The target is an S-adenosylmethionine decarboxylase family protein from Haloarcula, or possibly one domain of it: MRESEVRVCDVFGVPPAVLRERDGLMSRLTDACEDAGLTILDEVHHDFESGGEGFTSVLLLVESHLAVHTWPEEEYVALTLDTSWQRDLTAELVDEMLAEIPHDSVTVETVTRQPKR

The starting design is a 93-residue minibinder: SIMERKFKKLLKKLLREFKRVIGKDAKKAAKVFKAVGYIYYLLSDYVDKETRRILRRLLARLRKAYTDFLETGSGDDLAEAKDIVDQMVGVVN

Here is the predicted structure of the unmutated complex.
Amino acid sequence: MRESEVRVCDVFGVPPAVLRERDGLMSRLTDACEDAGLTILDEVHHDFESGGEGFTSVLLLVESHLAVHTWPEEEYVALTLDTSWQRDLTAELVDEMLAEIPHDSVTVETVTRQPKR
Amino acid sequence: SIMERKFKKLLKKLLREFKRVIGKDAKKAAKVFKAVGYIYYLLSDYVDKETRRILRRLLARLRKAYTDFLETGSGDDLAEAKDIVDQMVGVVN
């Protein structure tokens, strides 16, 4: 049984236009997930003020999820990726997602799960 | 297409400038690196999907090498970042 990781990313200095255009950003992140071999089972999206105040998107992945929340006025994205069972995939996928988001800096926190004690 | 050629030309120009200033002008390197990311975001859909995927992976590796260099000051990290730039320039050649 493998260790798995949750990556909690705070992404700073993102151009507001990127953060208001949900379809643009999320199609890129969806492509990164599919290219990494993940299957997207379902999606939930909500645009605040038609996207002017950002959006929240949650992708249900096989045994995992991606959550994205944007604040255009703060130039900020909160991104959480949990790929349970697939530690190496999680780290690589986060790096590729960050390539899809123009930014100044990022803070990544990692929580490791071990289903056995 | 005209936009594909514009993307490749602009990306190469920014990548070469990044290679020139990394390790020499930290403030400019940061600005140019963000511009690389933004040009990729705005224009990378104009290249074929396989090329776009390769560039995304290389850009992810470049960001990590650059971040590592900023933390360590290591000549090895700097050399890796420059090598990745060369690979990216080669991809859009």

The binder's second and third helices face the site. The second lies over a nonpolar patch formed by the target's Pro15, Val18 and Pro102, with Arg28 and Asp104 nearby. The third presents arginines to the target's acidic Asp35, Asp95, Glu96 and Glu100. All structures and binding outcomes here are computed, and none has been checked by experiment. Every swap is made in the binder, and the contact partners named belong to the target.

The first mutant changes tyrosine 38 to asparagine and tyrosine 41 to methionine. Tyr38 rests on Pro15 and Pro102, while Tyr41 lies against Val18, Arg28 and Pro102. The predicted strength of binding shrinks sharply. Asn38 only grazes Pro102, and Met41 keeps its neighbors but loses a backbone hydrogen bond to Arg28. The patch probably needs broader cover.

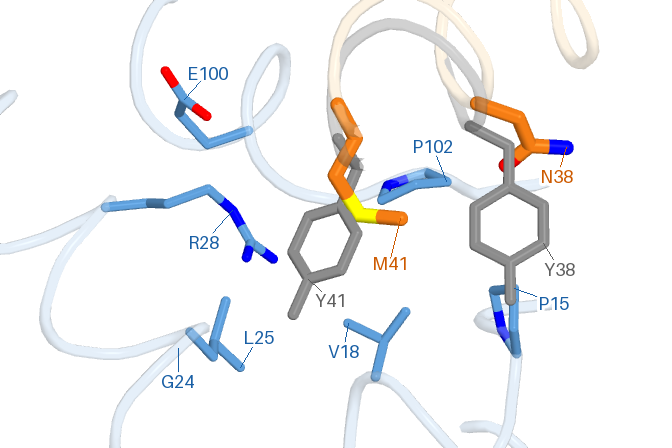
Tyrosine 38 to asparagine and tyrosine 41 to methionine near Pro15, Val18, Arg28 and Pro102, with old side chains gray, new ones orange and target residues blue. These views use one predicted model apiece and draw its polar contacts as dashes; the text follows the consensus of the predictions, so the two can differ.

Next come tyrosine 38 to glycine and arginine 56 to glutamate. Besides removing the ring on the prolines, this alters a residue salt-bridged to Asp35, Glu96 and Glu100. The swaps leave a far weaker predicted binder, with no reliable docking position. An acid among acids should be repelled, and glycine cannot cover the patch.

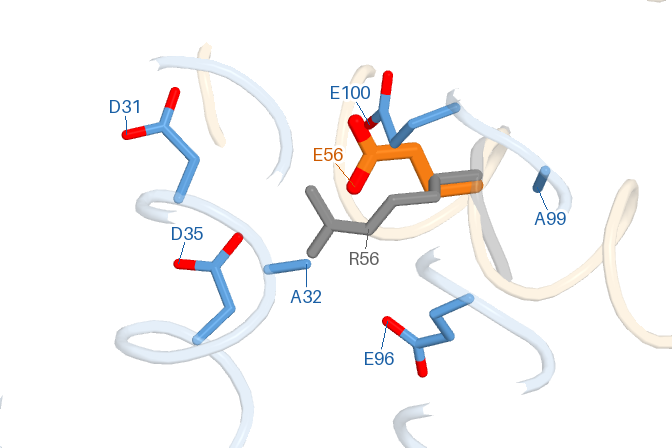
Arginine 56 to glutamate, overlaid on the earlier pose, near Asp35, Glu96 and Glu100.

Another mutant takes tyrosine 41 to phenylalanine and lysine 64 to arginine. Tyr41 sits on the patch, whereas Lys64 has no lasting partner. Predicted affinity increases, and this becomes the working design. Phe41 preserves the tyrosine's contacts, and Arg64 forms a salt bridge to Asp95, a plausible source of the gain. The binder's Ser44 also gains a hydrogen bond to Arg28, and its Arg52 switches from Glu100 to Asp31.

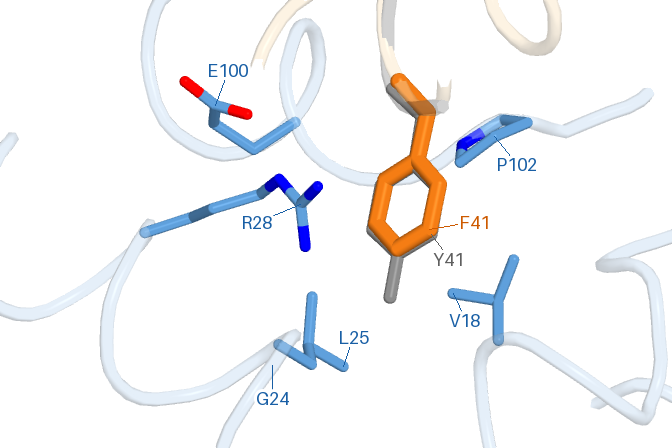
Tyrosine 41 to phenylalanine beside Val18, Arg28 and Pro102.

Tyrosine 40 to phenylalanine is then paired with phenylalanine 41 to tyrosine. Tyr40 hydrogen-bonds to Glu100, and Phe41 lies on the patch. So edited, the binder is expected to bind about as strongly, and the working design stands. Phe40 loses the hydrogen bond, while Tyr41 matches the phenylalanine's contacts. Neither hydroxyl appears decisive.

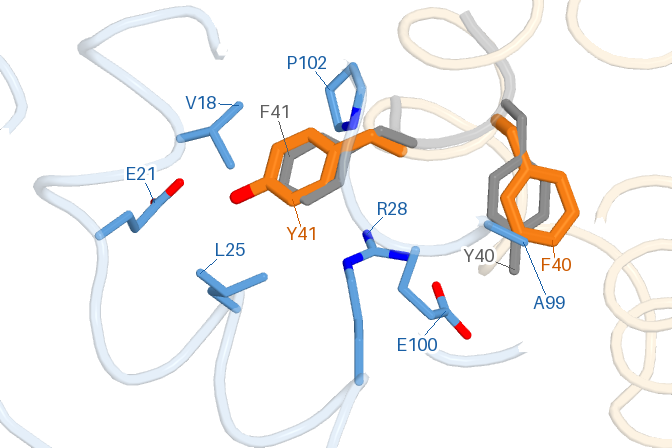
Tyrosine 40 to phenylalanine and phenylalanine 41 to tyrosine near Val18, Arg28, Glu100 and Pro102.

The following mutant combines phenylalanine 41 to methionine, aspartate 45 to proline and arginine 52 to asparagine. Phe41 touches Arg28, Asp45 pairs with it, and Arg52 pairs with Asp31. The modeled complex is severely destabilized, and its arrangement is uncertain. A ring and both charges are gone, and proline may also distort the helix.

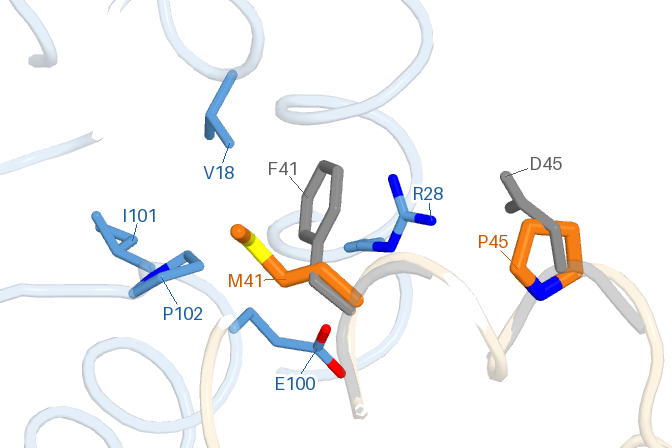
Phenylalanine 41 to methionine and aspartate 45 to proline, overlaid on the earlier pose, near Val18, Arg28 and Pro102.

Now lysine 34 goes to glutamine, arginine 52 to leucine and leucine 59 to serine. Lys34 pairs with Asp104 and hydrogen-bonds to the Gly13 backbone, Arg52 reaches Asp31, and Leu59 rests on Ala99. Predicted binding strength falls steeply. Gln34 keeps the hydrogen bond, but both salt bridges vanish and Ser59 scarcely reaches Ala99. The losses probably add up.

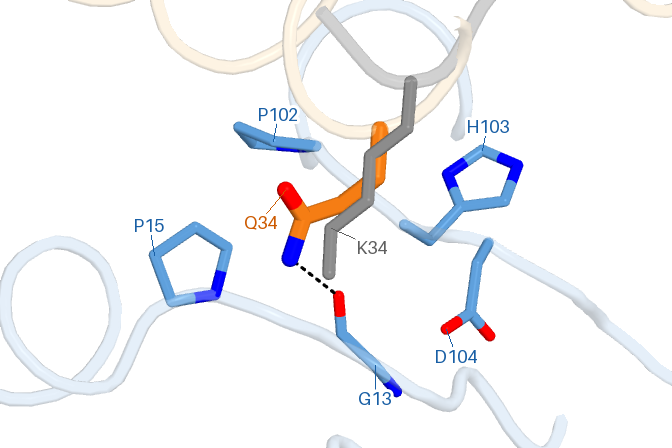
Lysine 34 to glutamine beside Gly13, His103 and Asp104.

The next swaps are arginine 52 to lysine and alanine 60 to glycine. Arg52 lies between Asp31 and the like-charged Arg28, and Ala60 nestles against Asp95 and Glu96. The result is an equally good binder by prediction, and it is not adopted. Lys52 loses the Asp31 bridge and Gly60 makes only slight contact, suggesting that both interactions are dispensable.

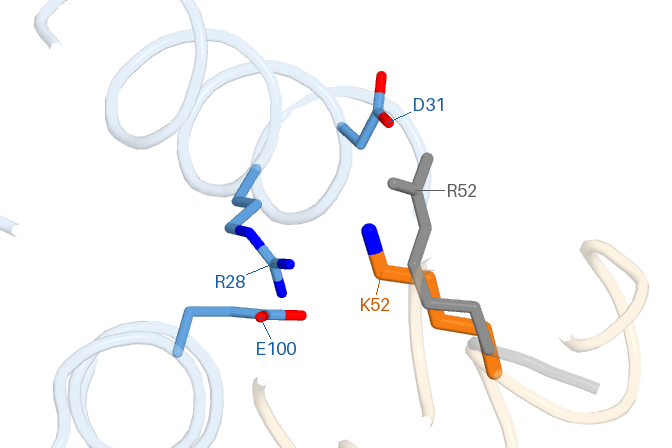
Arginine 52 to lysine near Arg28, Asp31 and Glu100.

Lysine 34 to methionine comes with aspartate 45 to glycine and arginine 53 to leucine. The old residues form salt bridges with Asp104, Arg28 and Asp35, respectively. The mutant's computed affinity decreases. Met34 and Leu53 still lie against the target, while Gly45 hardly meets it. Nonpolar contact apparently fails to repay the lost charge pairs.

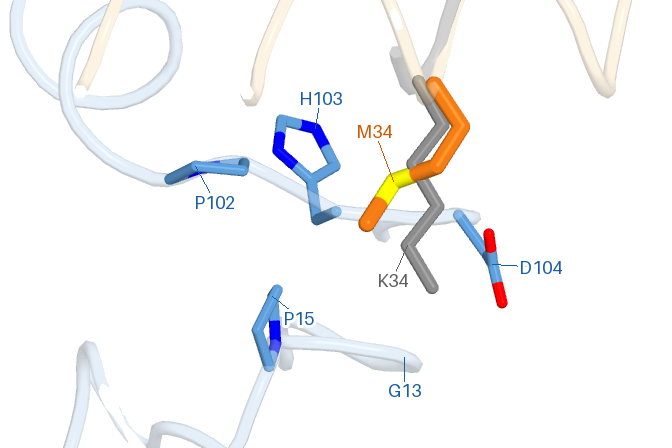
Lysine 34 to methionine near Pro15, Pro102, His103 and Asp104.

Another mutant carries tyrosine 40 to methionine, arginine 56 to tyrosine and leucine 59 to glutamine. These residues meet Glu100, the acids Asp35 and Glu96, and Ala99, respectively. It is expected to bind far less strongly and finds no dependable pose. Removing the positive charge amid the acids is a likely cause, though the other swaps may contribute.

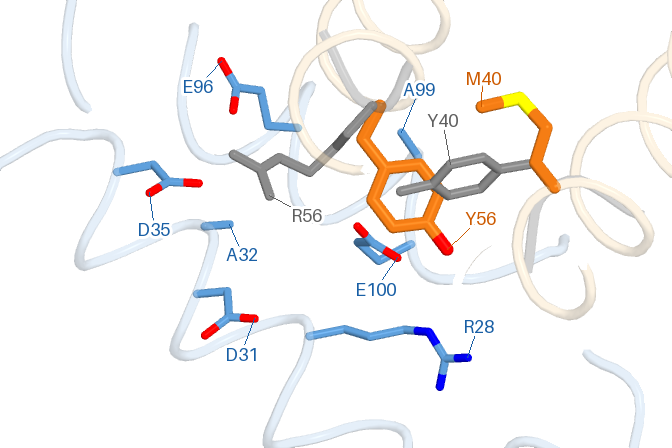
Arginine 56 to tyrosine and tyrosine 40 to methionine, overlaid on the earlier pose, near Asp35, Glu96 and Glu100.

Tyrosine 40 to glycine and alanine 60 to threonine follow. Tyr40 leans on Glu100, and Ala60 on Asp95 and Glu96. When they are modeled, the complex is destabilized. Thr60 adds a hydrogen bond to Glu96, but Gly40 loses touch with the target. The missing side chain, or glycine's poor fit to a helix, may outweigh the new bond.

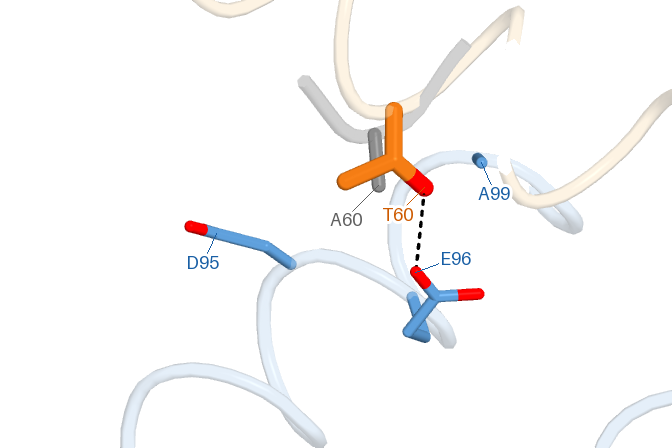
Alanine 60 to threonine beside Asp95, Glu96 and Ala99.

Next are tyrosine 38 to tryptophan, arginine 56 to asparagine and arginine 63 to glutamine. Tyr38 covers Pro15, Val18 and Pro102, Arg56 pairs with Asp35 and Glu96, and Arg63 with Asp95. Predicted binding weakens greatly, leaving no trustworthy pose. Asparagine lacks arginine's reach and charge, so the loss cannot simply be blamed on the larger ring.

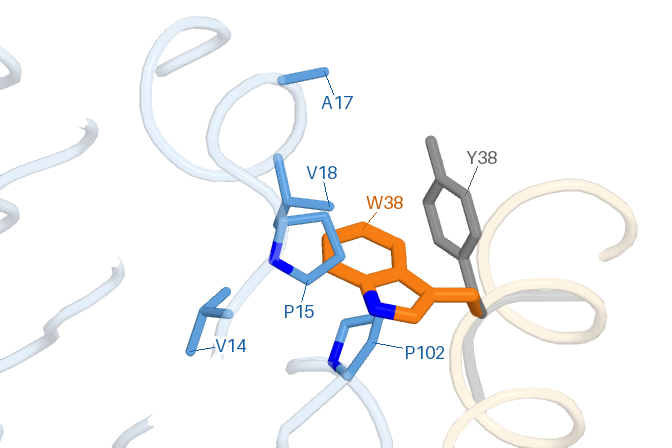
Tyrosine 38 to tryptophan, overlaid on the earlier pose, near Pro15, Val18 and Pro102.

Glycine 37 to tyrosine is combined with arginine 57 to threonine. Gly37 just brushes Pro102, and Arg57 binds Glu96 and the Asp35 backbone. The pair leaves a much weaker binder in the model. Tyr37 makes new contacts from Leu98 to His103, but the binder's Lys34 loses its bond to Gly13 and its packing on His103 and Asp104. Thr57 keeps only a hydrogen bond to Glu96. The added bulk may disrupt the fit of its neighbors.

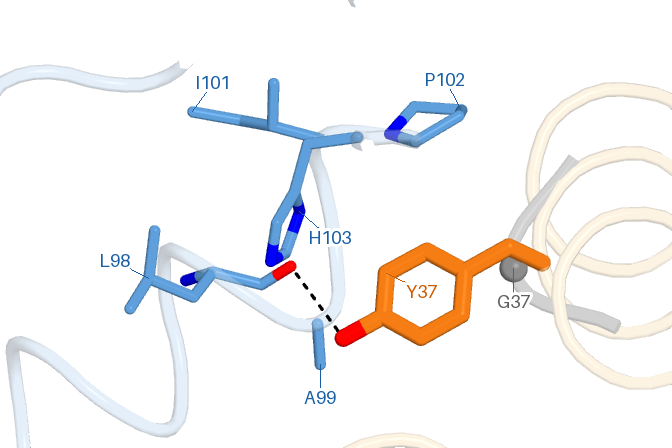
Glycine 37 to tyrosine near Leu98, Ala99, Pro102 and His103.

The next mutant takes arginine 53 to alanine and arginine 64 to tryptophan, at positions salt-bridged to Asp35 and Asp95. Its predicted affinity drops markedly. Ala53 hardly reaches Asp35, and Trp64 touches and hydrogen-bonds to Asp95 without offering a charge. This acidic surface seems to prefer positive partners.

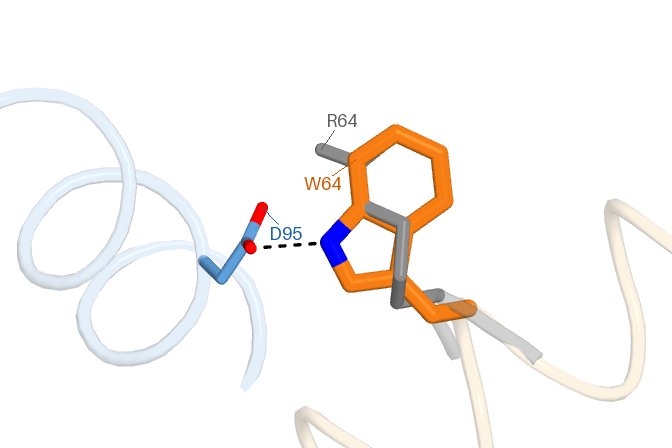
Arginine 64 to tryptophan beside Asp95.

Then come phenylalanine 41 to glutamate and aspartate 45 to glutamine. Both old residues meet Arg28, and Phe41 also covers Val18 and Pro102. This mutant is expected to bind much less strongly, with no settled pose. A charge on the nonpolar patch is probably costly, and glutamine cannot form the salt bridge.

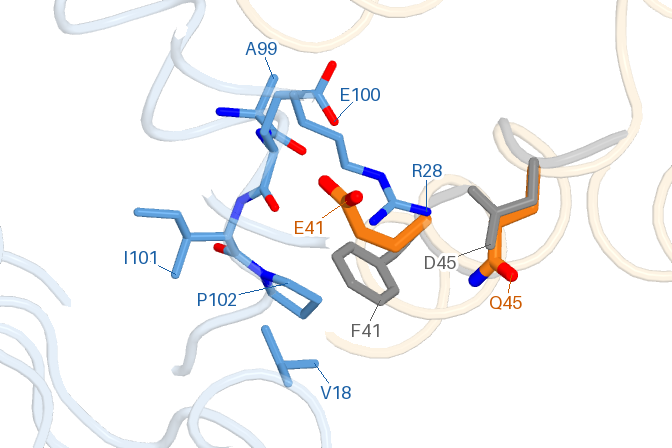
Phenylalanine 41 to glutamate and aspartate 45 to glutamine, overlaid on the earlier pose, near Val18, Arg28 and Pro102.

Phenylalanine 33 to leucine joins tyrosine 40 to lysine and arginine 63 to glutamine. Phe33 has no regular target partner, Tyr40 hydrogen-bonds to Glu100, and Arg63 meets Asp95 and Leu98. The modeled complex is stabilized, and this becomes the working design. Lys40 forms a salt bridge with Glu100, which may explain the gain, although no swap is isolated. Leu33 stays out of the interface, and Gln63 touches it lightly, leaving the binder's Arg64 to pair with Asp95.

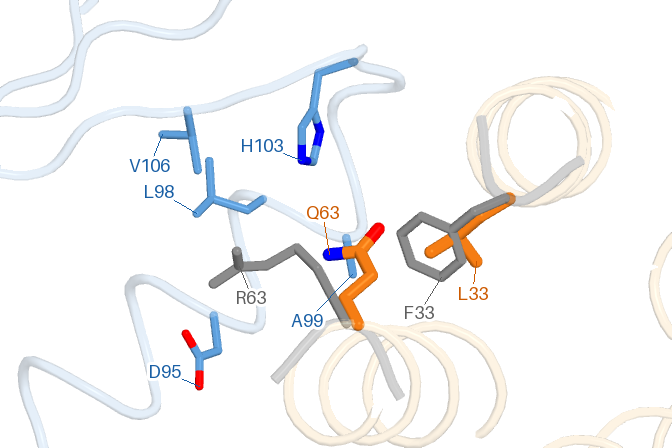
Arginine 63 to glutamine and phenylalanine 33 to leucine, with the target's Asp95, Leu98, Ala99 and His103.

Lysine 34 to serine is tried with leucine 59 to valine. Lys34 binds Gly13 and Asp104, and Leu59 rests on Ala99. Predicted binding strength persists, and the working design is kept. Ser34 hydrogen-bonds to Asp104 and the His103 backbone, while Val59 still meets Ala99. These contacts seem adequate substitutes.

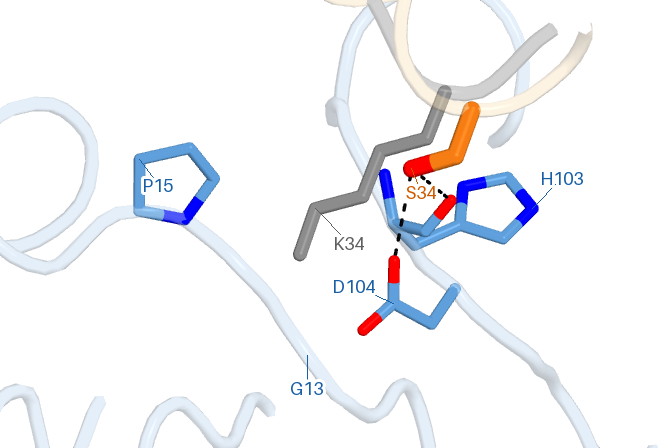
Lysine 34 to serine near Gly13, His103 and Asp104.

Serine 44 to alanine and aspartate 45 to methionine both face Arg28, which Ser44 grazes and Asp45 holds in a salt bridge. They leave a weaker predicted binder. Both new residues make only faint contact, so the lost charge pair is the likeliest reason, despite a new one between the binder's Lys49 and Asp31.

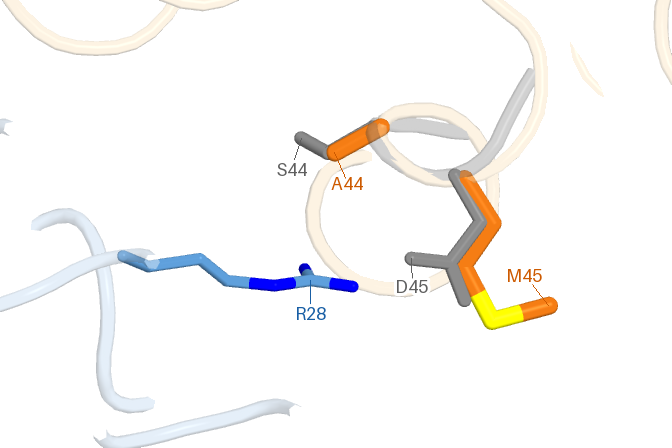
Serine 44 to alanine and aspartate 45 to methionine beside Arg28.

A further mutant changes lysine 34 to asparagine, tyrosine 38 to glutamate and arginine 64 to tyrosine. The old residues engage Asp104, the nonpolar patch and Asp95, respectively. Computed affinity decreases sharply. Asn34 hydrogen-bonds much as serine does, but Glu38 lays a charge on the prolines and loses Val18, and Tyr64 barely reaches Asp95. These latter swaps are the likelier causes.

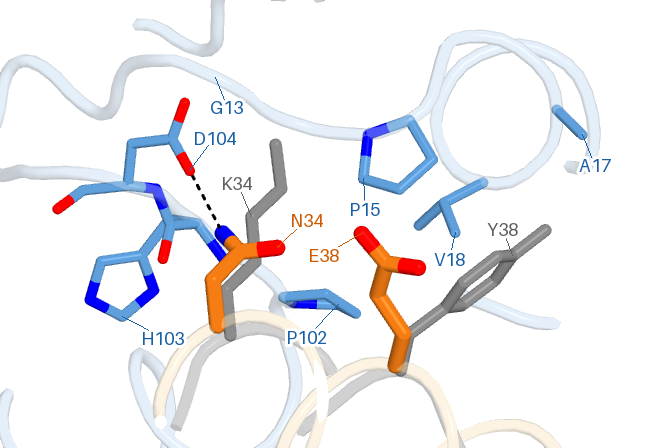
Lysine 34 to asparagine and tyrosine 38 to glutamate near Pro15, Val18, Pro102 and Asp104.

The best design overall carries phenylalanine 33 to leucine, tyrosine 40 to lysine, tyrosine 41 to phenylalanine, arginine 63 to glutamine and lysine 64 to arginine. It has a confidently modeled interface and far better predicted binding than the start: SIMERKFKKLLKKLLREFKRVIGKDAKKAAKVLKAVGYIKFLLSDYVDKETRRILRRLLARLQRAYTDFLETGSGDDLAEAKDIVDQMVGVVN

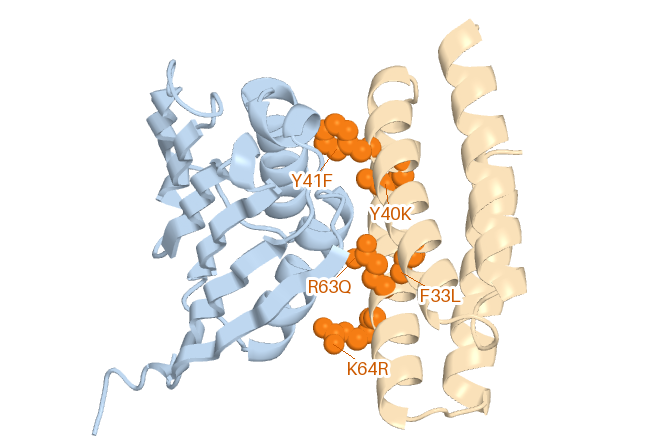
The final complex, with the target pale blue, the binder pale orange and the side chains that differ from the start as orange spheres.

Because the swaps always come in groups, the preferences at single positions are inferences. The predictions favor rings over the target's Pro15, Val18 and Pro102: tyrosine at binder position 38 and phenylalanine or tyrosine at 41. They favor aspartate at 45, facing Arg28, and positive charges along the acidic surface, with Arg56 at the center, Arg53 and Arg57 beside it, Lys40 at Glu100 and Arg64 at Asp95. Position 59 suits leucine or valine against Ala99, and position 34 accepts lysine or serine near Asp104. The binder's Arg52 and Arg63 appear replaceable. The models disfavor acidic or small residues at 38 and 41, bulk at 37, and any loss of charge at 45 or 56, and extra contacts elsewhere do not seem to compensate.